A proline in a loop of the target sat among four side chains of the starting nanobody, with a helical surface alongside it. The target was a Myb/SANT-like DNA-binding domain-containing protein from Dreissena polymorpha.

Target sequence: MAEEAKCTKSKMFTSREVDIIVDFMKENASTMRSSHASAGPGAAQKVNQLWLSLVNSVNACGSGPRTLKQVKEKWRNIVRMII

Starting nanobody: QWQLVESGGGLVQAGGSLRLSCTASGFTGIILYSGWYRQTAGNEREWVALITIDGAPNYADSVKGRFTISRDNAKNTVYLQMNSLKPEDTAVYYCTANFINIGTFEDTEYWGQGTPVTVSS

A model of the two together, with the target as the first chain:
Amino acid sequence: MAEEAKCTKSKMFTSREVDIIVDFMKENASTMRSSHASAGPGAAQKVNQLWLSLVNSVNACGSGPRTLKQVKEKWRNIVRMII
Amino acid sequence: QWQLVESGGGLVQAGGSLRLSCTASGFTGIILYSGWYRQTAGNEREWVALITIDGAPNYADSVKGRFTISRDNAKNTVYLQMNSLKPEDTAVYYCTANFINIGTFEDTEYWGQGTPVTVSS
Repeated sequence: MAEEAKCTKSKMFTSREVDIIVDFMKENASTMRSSHASAGPGAAQKVNQLWLSLVNSVNACGSGPRTLKQVKEKWRNIVRMII
Repeated sequence: QWQLVESGGGLVQAGGSLRLSCTASGFTGIILYSGWYRQTAGNEREWVALITIDGAPNYADSVKGRFTISRDNAKNTVYLQMNSLKPEDTAVYYCTANFINIGTFEDTEYWGQGTPVTVSS
């Protein structure tokens, strides 16, 4: 949970942003992990395109800017809490 | 080579309008978003507006309905139309862009030099 000691840019993700991430990953997480046995040419580019699409969707919801690094870290934290 | 150049600030009476411009040069790669922050003395920069890769605009609550962000891709320029200005909008306005290097797929934030806006009552 983010500290509330001062006004900062990197405030907690809102419930709407989290819903966007979770819904996206319900459809895409296995693709984004890439099947290790069948990763073909351009697999990394496909994964990168999915990440850009996710970050674009998060930023379209009006909560202020989220960077690619921030969205990736939020997803890792969501996964860590489930596991 | 990698520059965001702002223009359009100045002094304006309350209720007036200004249009800020921000032109990007020297960037190669993908612009994840561009937009504006503003800063008053003694405070952290405050987000104002962003425009996404797809051109979707988003705004801080304090400026919704008064400010409009737009983009001219042919000129690599993002605009902030500021209407119904209030003395509380007085700040230095900074253009920003988040850019993704295609080769490394890592993002970096770039900032303009800042343009002062003063709204007198």

Residues were numbered sequentially along each chain, without an antibody numbering scheme. The binder's Tyr33, Tyr37, Trp47 and Leu50 surrounded that proline, target Pro65. Among the binding loops, CDR2 met target Asn56, Asn59 and Ala60, while CDR1 and CDR3 converged on target Leu68. All structures and binding effects were model predictions, and experiments might show otherwise. Each mutant was compared with the parent sequence, meaning the best design at that point.

The first mutant changed binder aspartate 107 to proline in CDR3. The aspartate had rested against target Leu68 and hydrogen-bonded to its backbone. The predicted verdict was a large loss. No reliable bound structure emerged; proline removed the carboxylate and restricted the backbone, which may have distorted the loop.

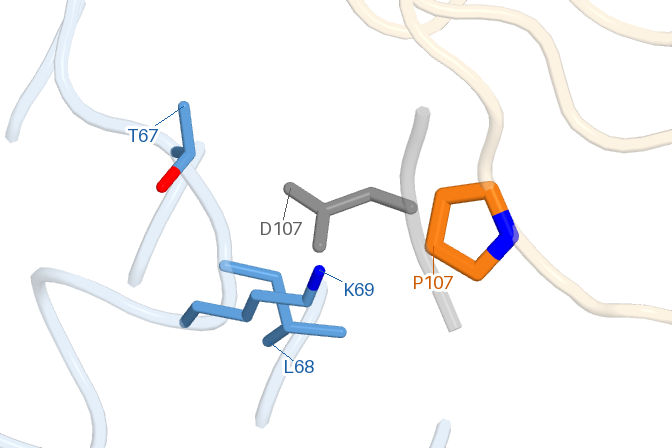
Aspartate 107 (gray) to proline (orange), overlaid on the parent's pose, with target Thr67, Leu68 and Lys69 in blue. Here and below, any dashes link polar atoms that lie close in one sampled model; the description keeps to bonds found in a majority of the models.

Changing binder aspartate 107 to glutamate lengthened the same side chain beside target Leu68. This likely made the binder neither tighter nor looser than the parent sequence. Glutamate lay against target Thr67 and Leu68 and hydrogen-bonded to the backbone of Leu68 and Lys69. Losses elsewhere, including binder Phe105's contact with target Trp51, may have offset these additions, and aspartate stayed.

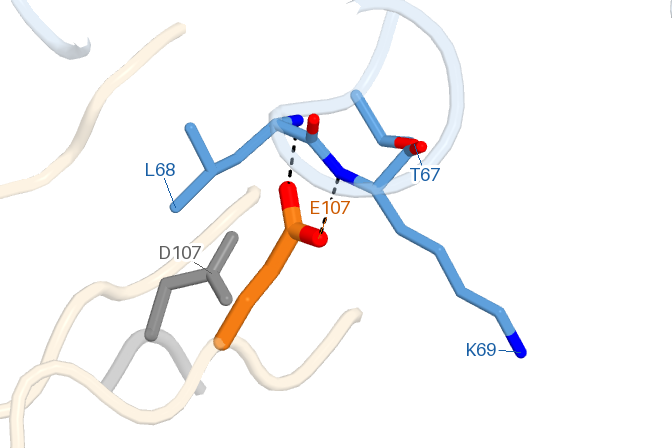
Aspartate 107 to glutamate, with target Thr67, Leu68 and Lys69.

Next came binder tyrosine 33 to glutamine, in CDR1, where the ring had leaned on target Pro65. Binding dropped sharply, per the model. The complex could not be placed with confidence. Aromatic faces pair well with proline rings, and a flexible amide was probably a poor substitute.

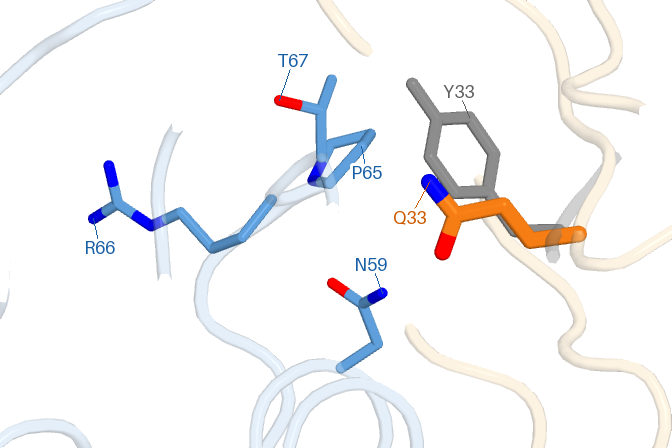
Tyrosine 33 to glutamine, overlaid on the parent's pose, with target Asn59, Pro65, Arg66 and Thr67.

Binder isoleucine 100 to tryptophan enlarged a CDR3 residue that had only grazed target Leu52 and Leu68. This mutant was a much weaker predicted hit than the parent sequence. It had no dependable binding arrangement, perhaps because the indole needed more room than that helical surface allowed.

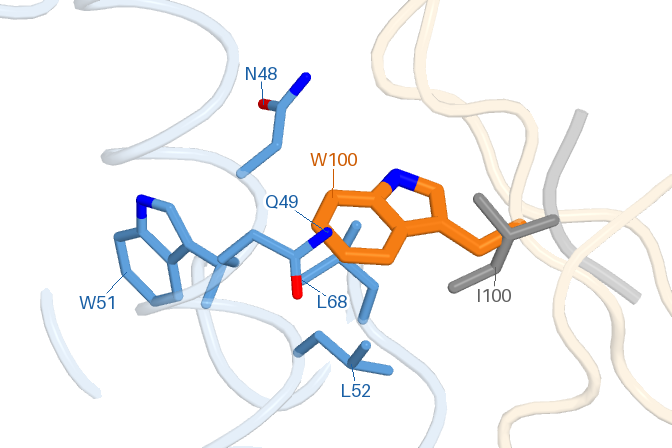
Isoleucine 100 to tryptophan, with target Asn48, Trp51, Leu52 and Leu68.

Binder tyrosine 33 to alanine cut the side chain facing target Pro65 down to a methyl group. Under this replacement, computed affinity moved far downward. No convincing complex formed, and alanine was presumably too short to cover the proline.

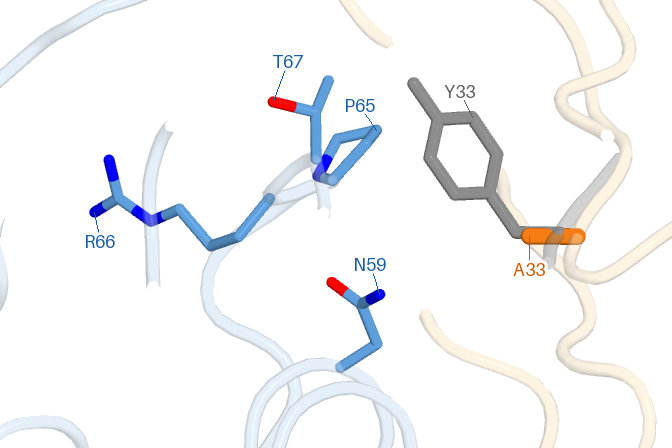
Tyrosine 33 to alanine, overlaid on the parent's pose, near target Asn59 and Pro65.

Binder proline 57 to threonine altered a CDR2 residue with no consistent target contact. The modelled verdict was a gain, and this mutant became the parent sequence. Threonine made no lasting contact either, but binder Ala56 now met target Ala60, and binder Ile100 settled against target Leu52 and Leu68. Binder Trp47 lost target Ser63, and binder Asp107 lost its hydrogen bond to the Leu68 backbone. The benefit seemed indirect, possibly because a less constrained CDR2 let the nanobody reseat itself.

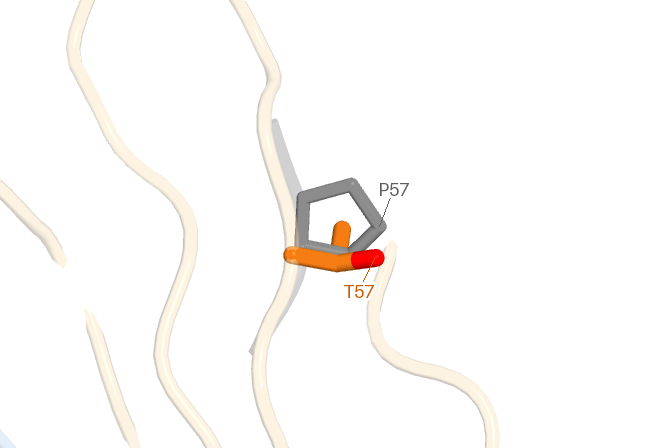
Proline 57 to threonine, with no target residue near enough to draw.

On the Thr57 background, binder tyrosine 33 to asparagine replaced the ring against target Pro65 with a short amide. This likely made a far looser binder than the parent sequence. Its placement was uncertain, consistent with a small polar group offering the proline little surface.

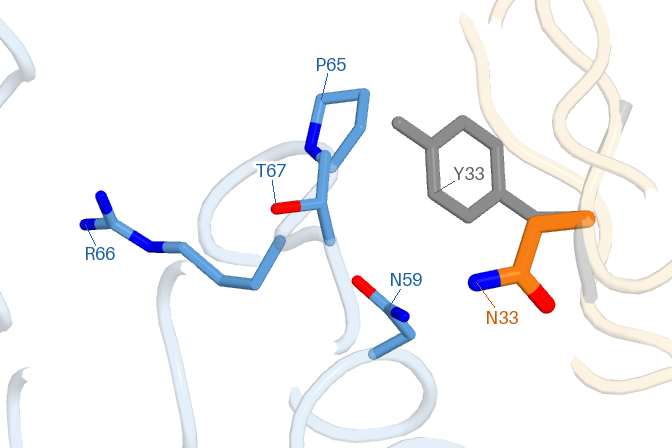
Tyrosine 33 to asparagine, overlaid on the parent's pose, near target Pro65, Arg66 and Thr67.

Binder tyrosine 33 to glutamine was then tried with Thr57 present, again removing the ring from target Pro65. Binding fell steeply, according to the model. Once more no trustworthy structure resulted, suggesting that the CDR2 change could not compensate for the missing tyrosine.

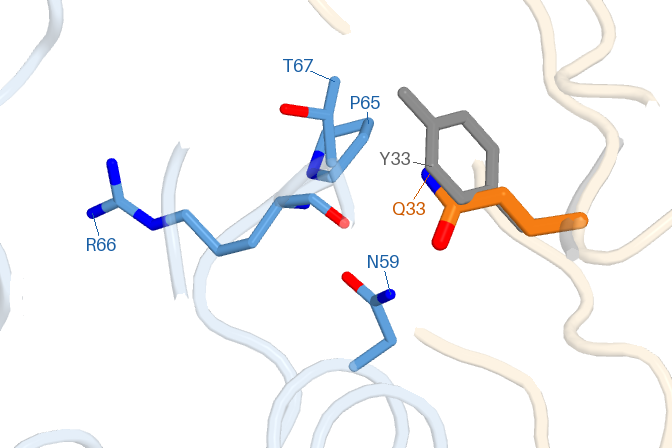
Tyrosine 33 to glutamine, overlaid on the parent's pose, near target Asn59, Pro65 and Thr67.

Binder asparagine 58 to tyrosine replaced a CDR2 residue that had touched target Gly62 and hydrogen-bonded to the backbone of Asn59, Ala60 and Gly62. The binder with this replacement was predicted to be a far weaker hit than the parent sequence. The model found no clear way to dock it. So close to the target's main chain, a large ring may simply not have fitted.

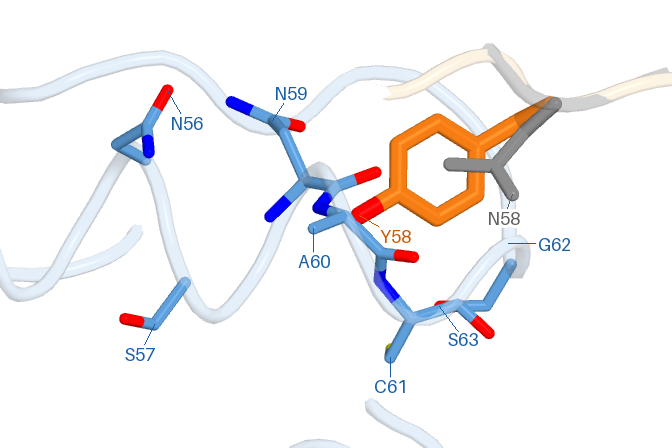
Asparagine 58 to tyrosine, overlaid on the parent's pose, with target Asn59, Ala60 and Gly62.

In CDR3, binder asparagine 98 to isoleucine put a hydrophobic group where the amide had just brushed target Thr67. Expected affinity moved sharply downward under this change. No bound geometry was secure enough to inspect, though a branched, nonpolar side chain may have suited neither the polar threonine nor the base of the binder's loop.

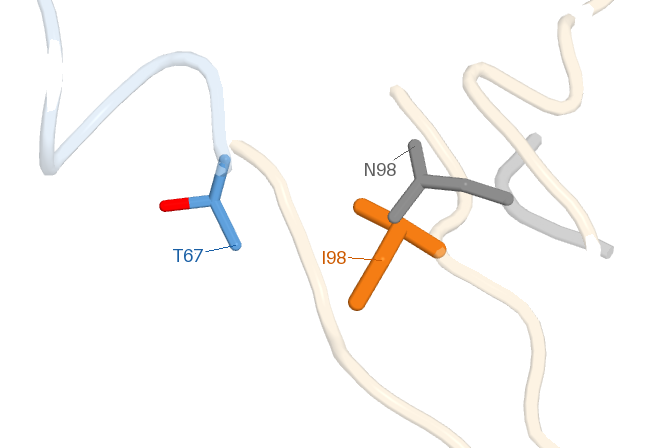
Asparagine 98 to isoleucine, with target Thr67.

Binder tyrosine 33 to methionine exchanged the ring on target Pro65 for a flexible hydrophobic chain. The computed verdict was a heavy loss. With no credible complex here either, hydrophobicity alone appeared insufficient, and tyrosine's flat shape or its hydroxyl probably mattered.

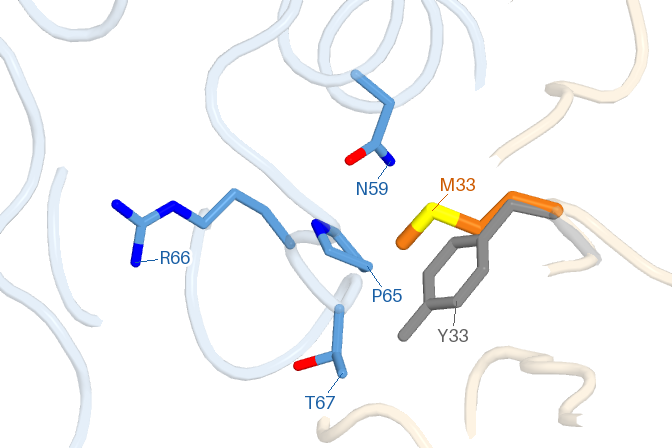
Tyrosine 33 to methionine, overlaid on the parent's pose, with target Asn59, Pro65, Arg66 and Thr67.

Binder asparagine 58 to proline removed the amide that had bonded to the backbone of target Asn59, Ala60 and Gly62. It was predicted to make a tighter binder, and the parent sequence now carried both Thr57 and Pro58. Proline kept only the contact with Gly62. Binder Trp47 also reached that glycine, binder Leu50 traded target Gly64 for Asn59, and binder Asp107 regained its bond to the target Leu68 backbone. A compact, rigid residue may have fitted this turn well enough to outweigh the lost hydrogen bonds.

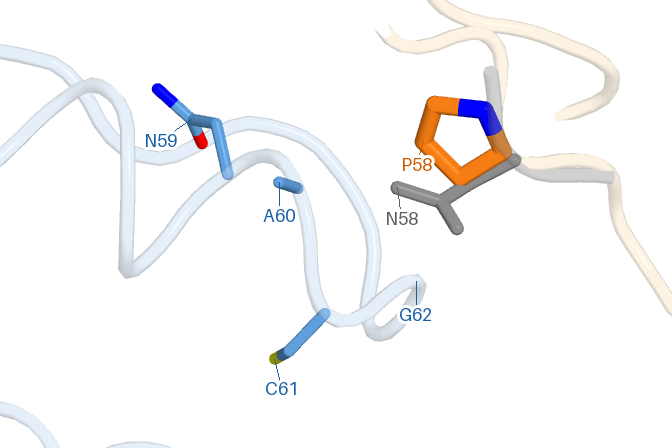
Asparagine 58 to proline, with target Asn59, Ala60, Cys61 and Gly62.

Binder isoleucine 53 to serine was tried next in CDR2. The isoleucine had lain against target Asn56 and hydrogen-bonded to it through its own backbone. Binding rose, per the model, and Ser53 joined the parent sequence. Serine made a hydrogen bond to Asn56, while binder Thr52 and Asp54 lost theirs to that residue. A small hydroxyl plausibly suited the target's amide better than a hydrocarbon did, although the contacts alone did not explain the net gain.

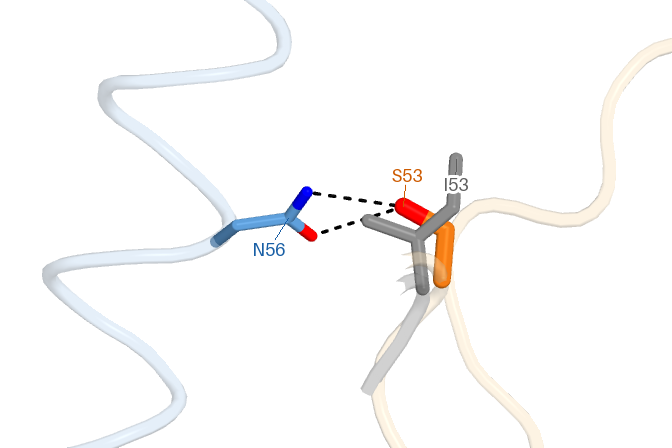
Isoleucine 53 to serine, with target Asn56.

Binder tyrosine 59 to histidine changed a CDR2 residue in only marginal contact with target Gly62. The resulting binder was a comparable predicted hit to the parent sequence and was not kept. Histidine found no regular partner on the target, so this position probably contributed little directly.

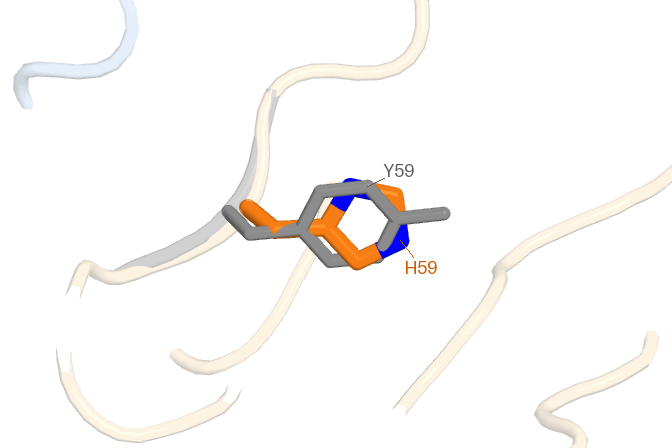
Tyrosine 59 to histidine, with no target residue near enough to draw.

Binder asparagine 98 to serine shortened the side chain that had skimmed target Thr67. Under this replacement, modelled affinity hardly moved, and asparagine remained. Serine touched Thr67 just as lightly, although binder Leu32, Tyr33 and Asp107 all gained contact with it. A small polar residue seemed acceptable where isoleucine had not been.

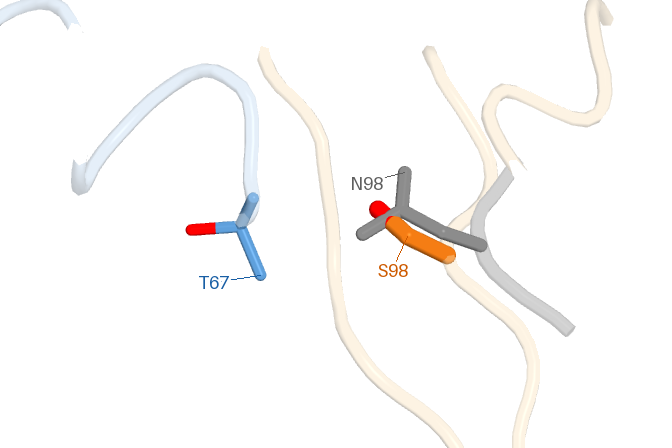
Asparagine 98 to serine, with target Thr67.

Binder glutamate 109 to threonine removed a CDR3 charge. The glutamate had formed a salt bridge with target Lys9 in the starting design, but in the current parent it only grazed target Thr67. The predicted verdict was neutral, leaving the parent sequence unchanged. Threonine made faint contact with target Ala2, Glu3 and Thr67, and the charge appeared dispensable in this background.

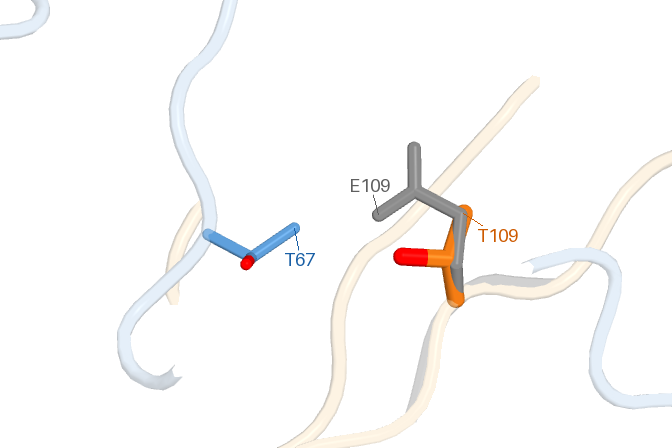
Glutamate 109 to threonine, with target Thr67.

Binder asparagine 98 to aspartate added a charge, with little change of shape, to the residue lightly touching target Thr67. The binder was expected to be neither tighter nor looser, so the parent sequence stood. Aspartate pressed against Thr67 and hydrogen-bonded to the target Leu68 backbone, while binder Tyr33 and Glu109 also closed on Thr67. The cost of stripping water from a carboxylate may have cancelled those additions.

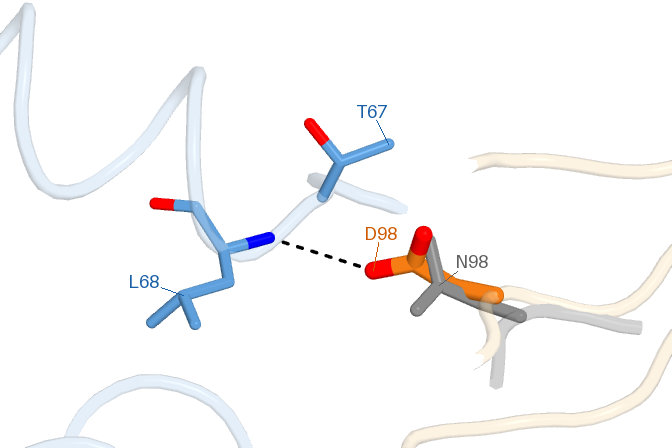
Asparagine 98 to aspartate, with target Thr67 and Leu68.

Binder aspartate 107 to glutamate was tried again in the updated parent. Here aspartate had rested on target Leu68, bonded to the backbone of Leu68 and Lys69, and also bonded to Lys69 through its own backbone. Binding held steady, per the model, and aspartate was retained. Glutamate preserved the bonds to the target's backbone and added contact with Thr67, but lacked the bond from its own backbone. Binder Leu32 gained target Leu52, whereas binder Ile100 and Phe105 lost target Leu68 and Trp51, respectively. Either acid apparently could serve this stretch of main chain.

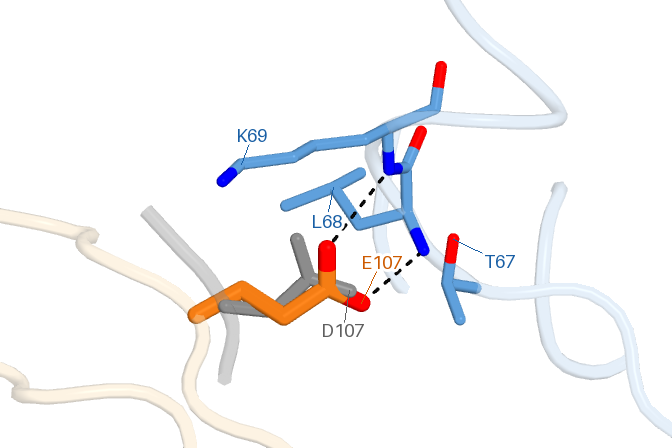
Aspartate 107 to glutamate, beside target Thr67, Leu68 and Lys69.

The best design overall combined proline 57 to threonine, asparagine 58 to proline and isoleucine 53 to serine, all in CDR2. It was predicted to bind far better than the starting nanobody, with a confidently modelled interface.

Final sequence: QWQLVESGGGLVQAGGSLRLSCTASGFTGIILYSGWYRQTAGNEREWVALITSDGATPYADSVKGRFTISRDNAKNTVYLQMNSLKPEDTAVYYCTANFINIGTFEDTEYWGQGTPVTVSS

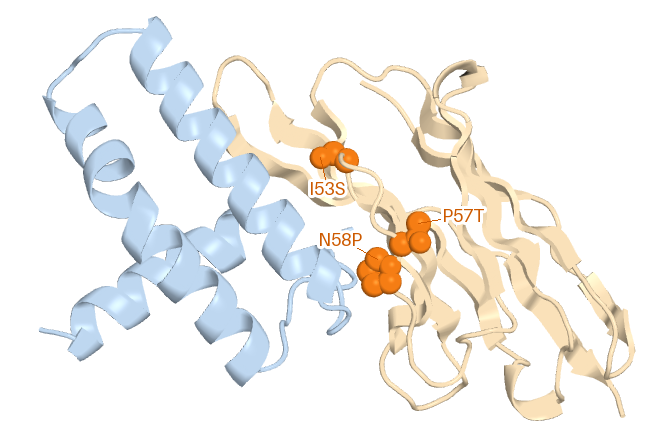
The whole final complex, with the target pale blue, the binder pale orange and side chains that differ from the start as orange spheres.

The predictions favored a binder that enclosed target Pro65 with Tyr33, Tyr37, Trp47 and Leu50, and covered target Leu68 and its helical neighbors with hydrophobic Leu32, Ile100 and Phe105. Of these, only positions 33 and 100 were varied, so the others were supported by contacts alone. An acid of either length at binder position 107 suited the backbone of target Leu68 and Lys69. In CDR2, the preferred residues were compact: serine at 53 facing target Asn56, threonine at 57 away from the target, and proline at 58 against target Gly62. Binder position 98 accepted small polar or acidic side chains, and positions 59 and 109 each tolerated the one replacement tried.

The predictions argued against exchanging binder Tyr33 for small, amide or flexible hydrophobic residues, and against bulky aromatics at 58 or 100, isoleucine at 98 and proline at 107. They appeared to favor a close fit along the target's loop more than additional hydrogen bonds to it.